A binder for this site on an N-acetyltransferase domain-containing protein faces a mixed chemical problem. The surface combines greasy helical side chains with an acidic group, several basic residues and loops whose backbone is open to hydrogen bonding. Covering nonpolar groups generally pays, while taking water away from polar ones carries a cost unless they find new partners.

Target sequence: MDIQYKKLTVKELDTFIDMRIKQLREEGAQEEINLKPGLRDYYERHMANGTFVSWLAVDGNKIVGTSGISFVEKPPYFACPSGKMGLLSSMFTENEYRRLGIAKKLLANVVNEAKIYGCGTVQITASNMGVLLYTDFGFKKNNNFMQYKL

Starting binder sequence: SEEEFYRAFERELEQLISANDAWEQQIQQQPDASEEEKQRQMDAMMEQMRREFRDIQRKYGMEDYF

The predicted pose of the binder on its target:
Amino acid sequence: MDIQYKKLTVKELDTFIDMRIKQLREEGAQEEINLKPGLRDYYERHMANGTFVSWLAVDGNKIVGTSGISFVEKPPYFACPSGKMGLLSSMFTENEYRRLGIAKKLLANVVNEAKIYGCGTVQITASNMGVLLYTDFGFKKNNNFMQYKL
Amino acid sequence: SEEEFYRAFERELEQLISANDAWEQQIQQQPDASEEEKQRQMDAMMEQMRREFRDIQRKYGMEDYF
């Protein structure tokens, strides 16, 4: 088994979208809406302008791990003078492949993309098991997140 | 079996996460602690979880689980 790492291109985009929906369903999403057109529009636009990057783990011609980072800008502040931040998403590894260090390598790759882009911070809303990965990597936890659903 | 071995590993990780969540709740529920003191306790808790996670990985030979 020889795992290779590559950036997502439009060639893999249909498979990437299917895997993203699979991950959301495994995390408990039950809504019957069709996300594929919206995801394709988002990824095509943001890949073209460099504000979304994904690294993939591949075994032969099979994608076995995914990652994603979106770049957003906020007004600058003292903790982040650039105003640039990365929002992690789509961190997923197939169950059979979780013993190969894949998620850690993908995370390192997308964090490096954030450094190249000039981000001052990278954030994620972690899954339960993901907390272990991100803590071990060096992420800090902040419980001040608040949400108002519209 | 191999399946039982992996389930035992994942159960220990789940127990670690649950214990950490309970500890976090105790930190946040201190009526007399400043937010700075609570943050120092949170940092220590997370570092302990990091160490215990690595210990569990070594126990099961799962240093590359992620």
């Amino acid at each position: 088994m020889d795992i290779q790492y590559k950036k997502l291109t439009v060639k893999e985009l249909d498979t990437f979208i299917d895997m993203r929906i699979k991950q959301l369903r495994e995390e408990g999403a039950q809504e019957e809406i069709n996300l594929k057109p919206g995801l394709r529009d988002y990824y095509e636009r943001h890949m073209a302008n460099g504000t979304f990057v994904s690294w993939l783990a591949v075994d032969g011609n099979k994608i076995v791990g995914t990652s994603g980072i979106s770049f957003v800008e906020k007004p600058p502040y003292f903790a982040c003078p650039s105003g640039k931040m990365g929002l992690l998403s789509s961190m997923f590894t197939e169950n059979e492949y979780r013993r190969l260090g894949i998620a850690k390598k993908l995370l390192a790759n997308v964090v490096n993309e954030a450094k190249i882009y000039g981000c001052g911070t990278v954030q994620i809303t972690a899954s339960n098991m993901g907390v272990l990965l991100y803590t071990d990597f060096g992420f800090k936890k902040n419980n001040n997140f608040m949400q108002y659903k519209l | 079996s191999e399946e039982e071995f992996y389930r035992a590993f994942e159960r220990e990780l789940e127990q670690l996460i649950s214990a950490n969540d309970a500890w976090e709740q105790q930190i946040q529920q201190q009526p007399d602690a400043s937010e700075e003191e609570k943050q120092r306790q949170m940092d220590a808790m997370m570092e302990q979880m990091r160490r215990e996670f690595r210990d569990i990985q070594r126990k099961y030979g799962m240093e590359d689980y992620f």

All structures and binding changes described here are a computational model's predictions, not experimental observations.

The binder has 66 residues, forming two helices and a tail. Its Leu13, Ile17, Met49, Phe53 and Phe66 gather around target Leu132, while the tail pairs with the target's backbone from Leu100 to Lys104. Each trial makes one or more swaps in the baseline, the best design so far, and is judged against it.

Q: Binder Gln39, in the second helix, only grazes target Lys141. What does Q39Y do?

A: The score is essentially unchanged, and the baseline stays. Tyrosine finds no lasting contact with the target, so its ring probably has nothing to contribute here.

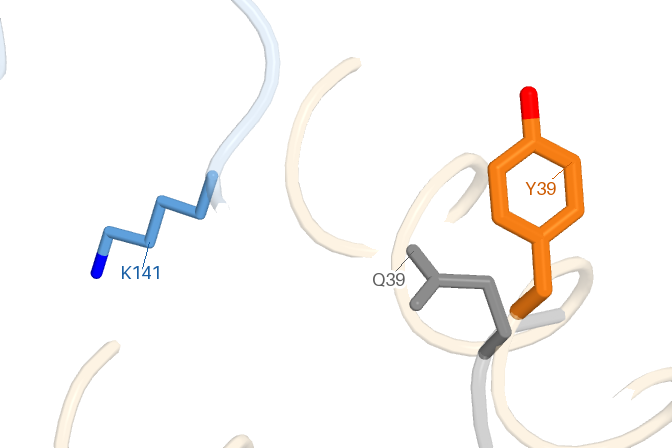
Q39Y beside target Lys141, with the old side chain in gray, the new one in orange and the target in blue. Throughout, dashed lines are the polar contacts of just the one model drawn; the text goes by what most predictions agree on, which may be fewer bonds.

Q: Binder Met46, also in the second helix, rests against target Thr135 and Lys141. How does M46Q fare?

A: It is predicted to stabilize the complex and becomes the baseline. Glutamine hydrogen-bonds to target Thr135 and the backbone of Phe139 and Lys141, and lies against Lys140 and Lys141. It may fit this junction of helix and loop better, though the contacts alone cannot show that the hydrogen bonds are responsible.

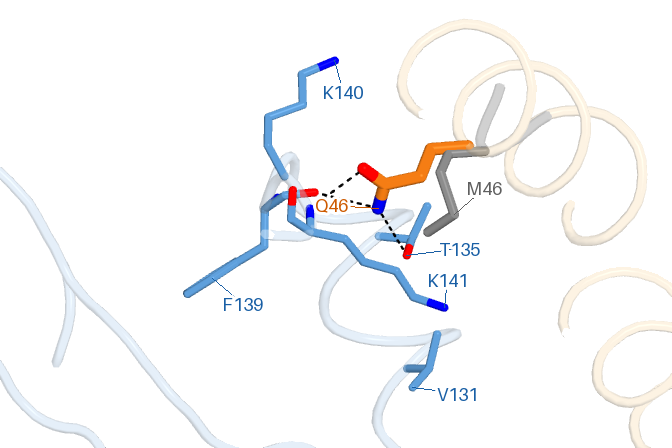
M46Q among target Val131, Thr135, Phe139, Lys140 and Lys141.

Q: In the first helix, binder Leu13 leans on target Met129 and Leu132. What follows from L13T?

A: The calculation disfavors it, so leucine stays. Threonine hardly reaches either partner. Binder Phe66 picks up target Met129, while binder Phe53 loses target Asp136. A shorter, more polar side chain probably covers this greasy patch less well.

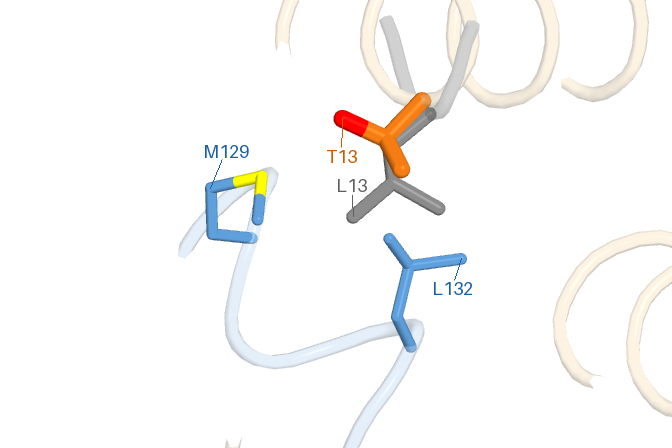
L13T with target Met129 and Leu132.

Q: What happens when L13N puts an amide in place of that leucine, next to target Met129 and Leu132?

A: The design underperforms in silico and is dropped. Asparagine keeps both contacts, which suggests that touching the patch is not enough and that nonpolar character matters.

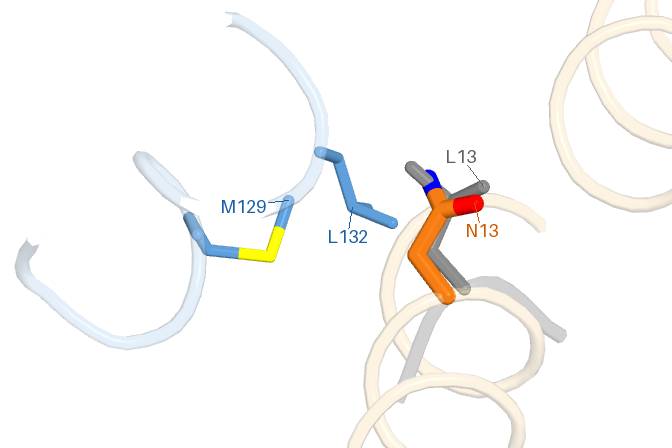
L13N with target Met129 and Leu132.

Q: Binder Gln28, in the first helix, touches and hydrogen-bonds to target Asn143. Binder Met49, in the second, meets target Val131, Leu132 and Thr135. What does Q28N + M49L do?

A: The pair is computed to be favorable, and both swaps enter the baseline. Asn28 preserves the contacts with target Asn143, and Leu49 keeps target Leu132 and Thr135 but lets go of Val131. Binder Glu24 also settles against target Lys141. Less flexible side chains may be cheaper to hold in place, but neither swap can be credited alone.

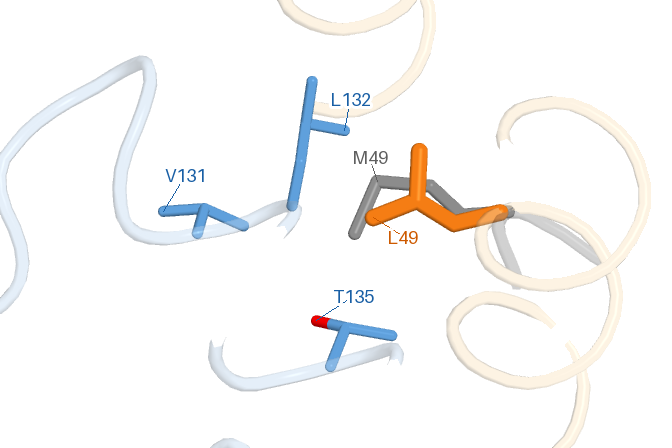
M49L with target Val131, Leu132 and Thr135.

Q: Binder Phe53, in the second helix, lies across target Leu132 and Asp136. How does F53L compare?

A: It comes out level by the score, and phenylalanine remains. Leucine reaches both partners, so an aromatic ring seems unnecessary. Binder Tyr65 adds hydrogen bonds to target Arg98 and Arg99, and binder Gln46 nestles against target Thr135, with no net predicted benefit.

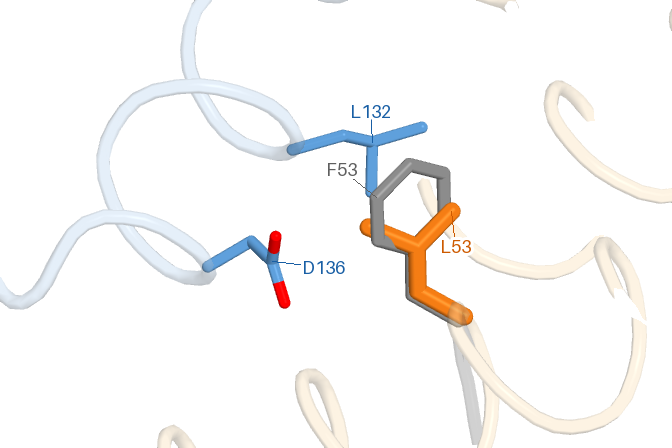
F53L with target Leu132 and Asp136.

Q: Binder Asn28 touches target Asn143 and shares a hydrogen bond with it. What is the effect of N28L?

A: The calculation has no real preference, so the baseline holds. Leucine keeps the contact without the hydrogen bond, implying that this bond is worth little or that nonpolar contact makes up for it.

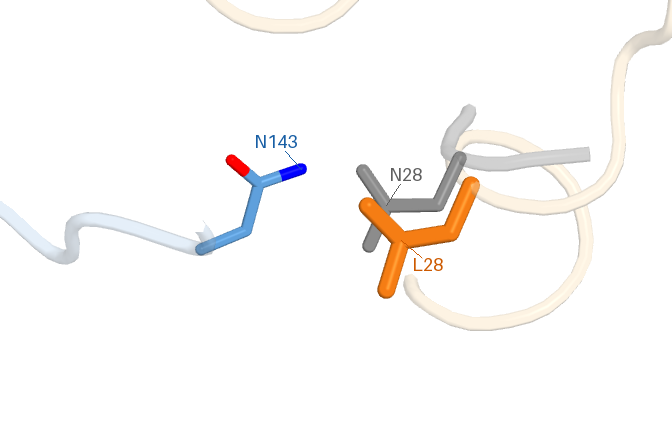
N28L beside target Asn143.

Q: Back at binder Leu13, which covers target Met129 and Leu132, what does L13E do?

A: It is predicted to destabilize the complex greatly and is discarded. Glutamate retains only Leu132. Binder Ile17 shifts from target Met129 to Val131, and binder Phe66 loses its backbone bond to target Lys104. New contacts from binder Arg54 to target Asp136 and binder Tyr65 to target Arg99 do not compensate. The likely cost is stripping water from a charge on a nonpolar surface.

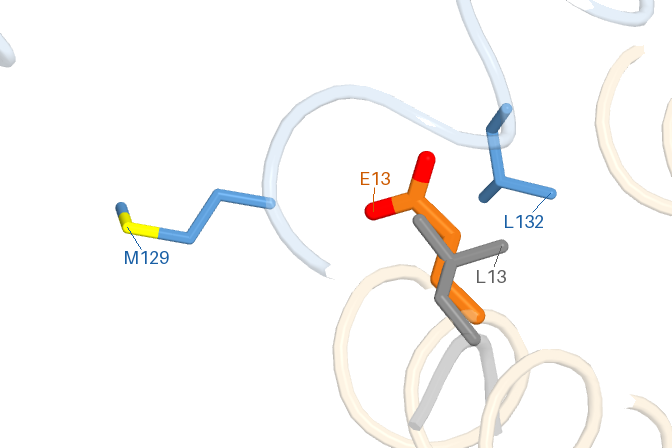
L13E with target Met129 and Leu132.

Q: N28H puts a ring where binder Asn28 hydrogen-bonds to target Asn143. What results?

A: Predicted binding hardly moves, and asparagine stays. Histidine keeps both the contact and the bond, and the position appears tolerant of varied chemistry.

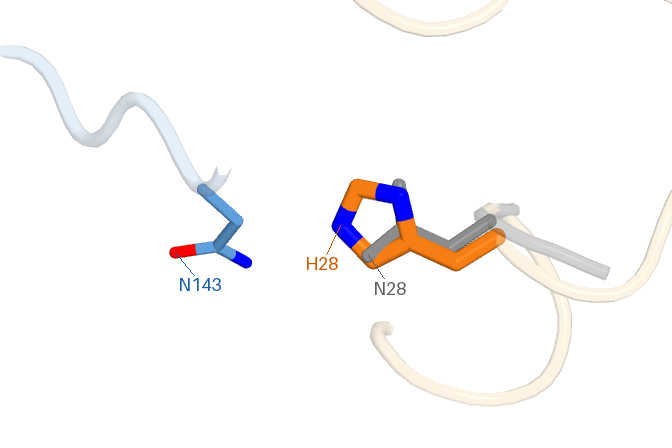
N28H beside target Asn143.

Q: In the current baseline, Tyr65 in the binder's tail rests on target Met129. How does Y65G fare?

A: It is inferior by the score and is not kept. Gly65 and Phe66 gain backbone bonds to target Arg99 and Gly101, respectively, and binder Glu10 forms a salt bridge with Arg99. However, binder Asp64 loses its backbone bond to target Leu100, and binder Arg50 stops pressing on target Asp136. Removing the ring may loosen the tail.

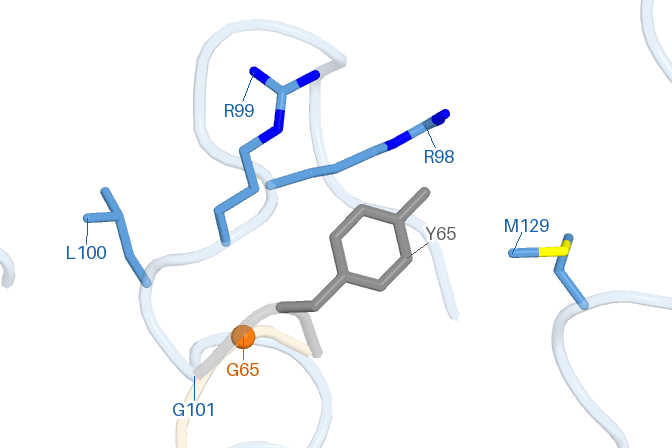
Y65G with target Arg98, Arg99, Leu100, Gly101 and Met129.

Q: What if Y65Q replaces the same tyrosine, against target Met129, with glutamine?

A: The calculation strongly disfavors it, and tyrosine stays. Glutamine lies against target Arg99 instead. The same Asp64 and Arg50 contacts disappear, as does the backbone bond from binder Phe66 to target Ala103. Tyrosine plausibly helps position the tail for backbone pairing.

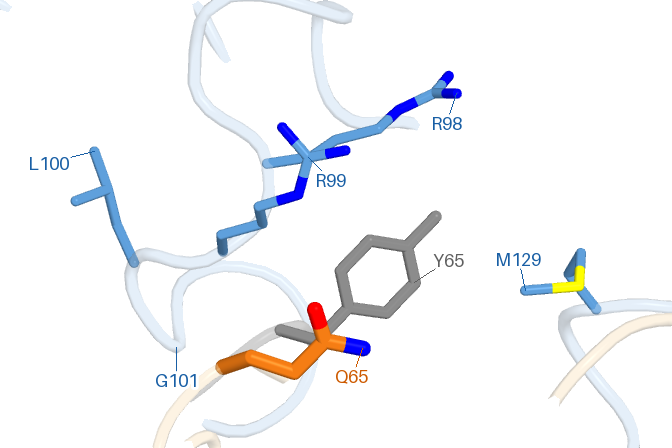
Y65Q with target Arg98, Arg99, Leu100, Gly101 and Met129.

Q: Binder Ile17, in the first helix, contacts target Asn128, Met129 and Leu132. What does I17F do?

A: It underperforms by a wide margin in silico and is set aside. Phenylalanine touches target Asn128 and Val131, leaving Met129 and Leu132, although binder Phe66 now reaches Met129. The ring is probably too bulky to sit where isoleucine does.

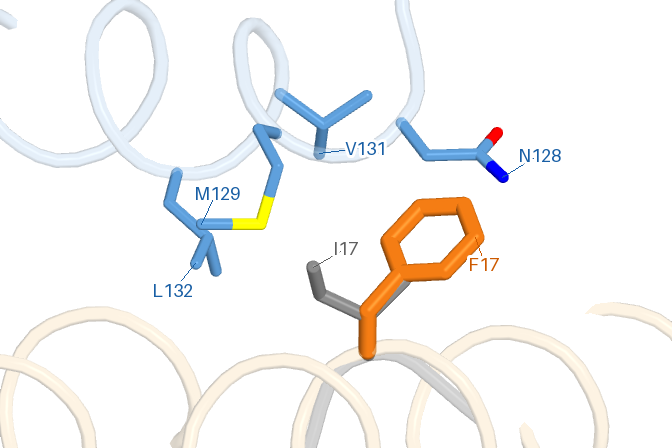
I17F with target Asn128, Met129, Val131 and Leu132.

Q: I17V trims one carbon from that isoleucine, beside target Asn128, Met129 and Leu132. How does it compare?

A: This design is superior by the score and becomes the baseline. Valine holds Asn128 and Leu132 while giving up Met129, and binder Phe66 gains a backbone bond to target Arg98. A compact branched side chain may let the helix and tail settle more comfortably.

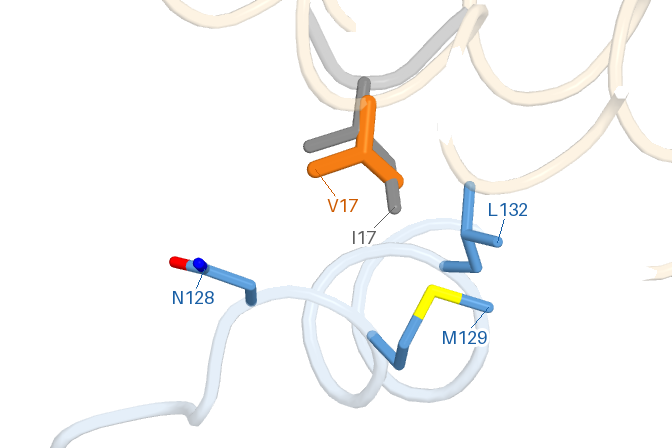
I17V with target Asn128, Met129 and Leu132.

Q: Binder Arg51, in the second helix, has no persistent partner on the target. What comes of R51F?

A: The swap is computed to be neutral and is not adopted. Phenylalanine finds no partner either, which probably explains why so large a chemical change matters so little.

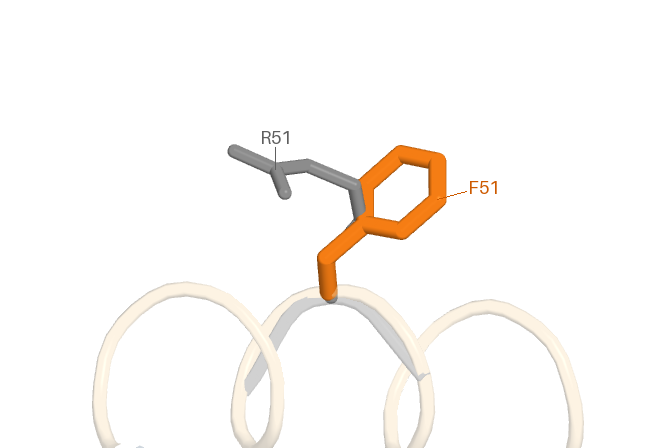
R51F, with no target residue near enough to be drawn.

Q: Binder Gln46 hydrogen-bonds to target Thr135, Phe139 and Lys141, and touches Lys140. What does Q46L do?

A: The two designs perform about equally in silico, so glutamine stays. Leucine sits against target Thr135, Lys140 and Lys141 without those bonds. Snug nonpolar contact can apparently substitute for them, so glutamine's earlier advantage over methionine may owe as much to fit as to polarity.

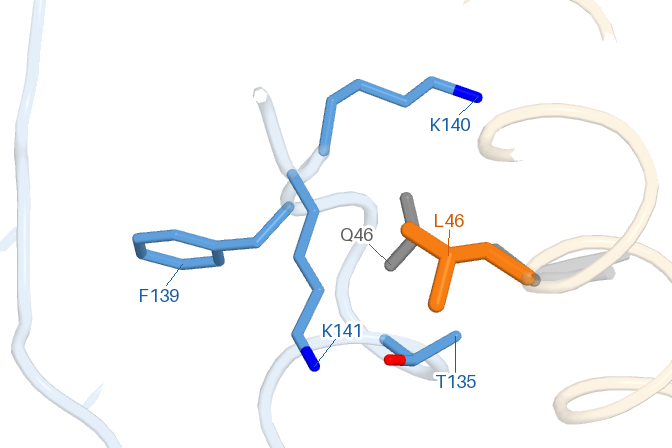
Q46L with target Thr135, Phe139, Lys140 and Lys141.

Q: Binder Phe53 still spans target Leu132 and Asp136. How does F53W fare?

A: It is computed to be unfavorable, and the baseline stands. Tryptophan has the same partners, so the contacts do not explain the loss, though its extra bulk may be awkward.

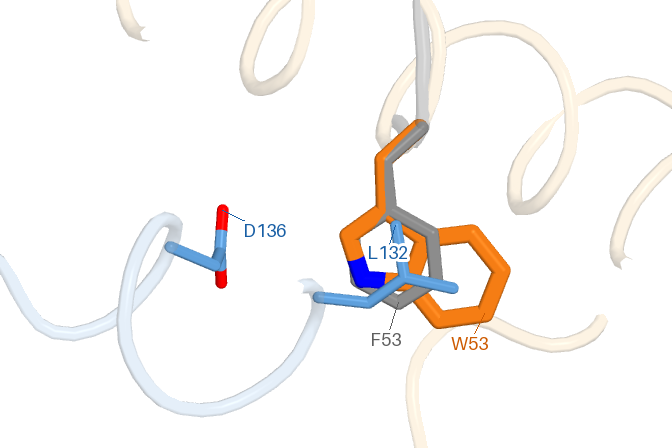
F53W with target Leu132 and Asp136.

Q: In the first helix, binder Tyr6 leans on target Arg99, while binder Arg11 makes no stable target contact. What does Y6L + R11Q do?

A: The score scarcely changes, and neither swap is kept. Leu6 only brushes target Arg99, and Gln11 remains unengaged. The tyrosine contact may be dispensable, although the two swaps could offset each other.

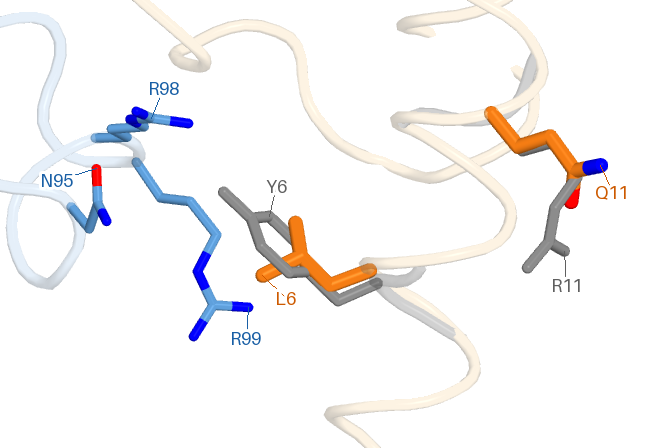
Y6L + R11Q with target Asn95, Arg98 and Arg99.

The best design overall carries I17V + Q28N + M46Q + M49L. It far outperforms the starting binder in silico, and its interface is predicted with confidence.

Final binder sequence: SEEEFYRAFERELEQLVSANDAWEQQINQQPDASEEEKQRQMDAMQEQLRREFRDIQRKYGMEDYF

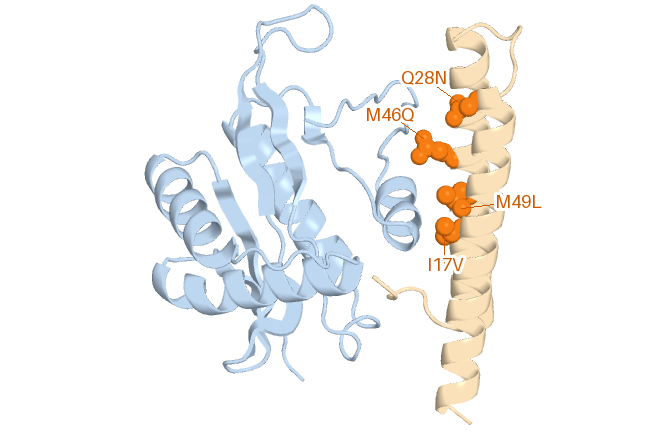
The final complex, with the target in pale blue, the binder in pale orange and the side chains that differ from the start as orange spheres.

The predictions favor a nonpolar core of moderate size around target Leu132: leucine at binder position 13, valine at 17, and phenylalanine or leucine at 53. Leucine at 49 also belongs here, though it is tested only together with Asn28. At binder position 46, glutamine or leucine suits target Thr135 and the neighboring loop.

In the tail, the calculation favors keeping Tyr65, with binder Asp64 and Phe66 pairing with the target's backbone. Modelled salt bridges surround the core, joining binder Glu2, Glu24, Asp43 and Arg54 to target Arg99, Lys141, Lys140 and Asp136, respectively, although no trial tests them. Binder positions 28, 39 and 51 tolerate the single swaps tried.

The predictions argue against polar and especially acidic side chains at binder position 13, phenylalanine at 17, tryptophan at 53, and glycine or glutamine at 65.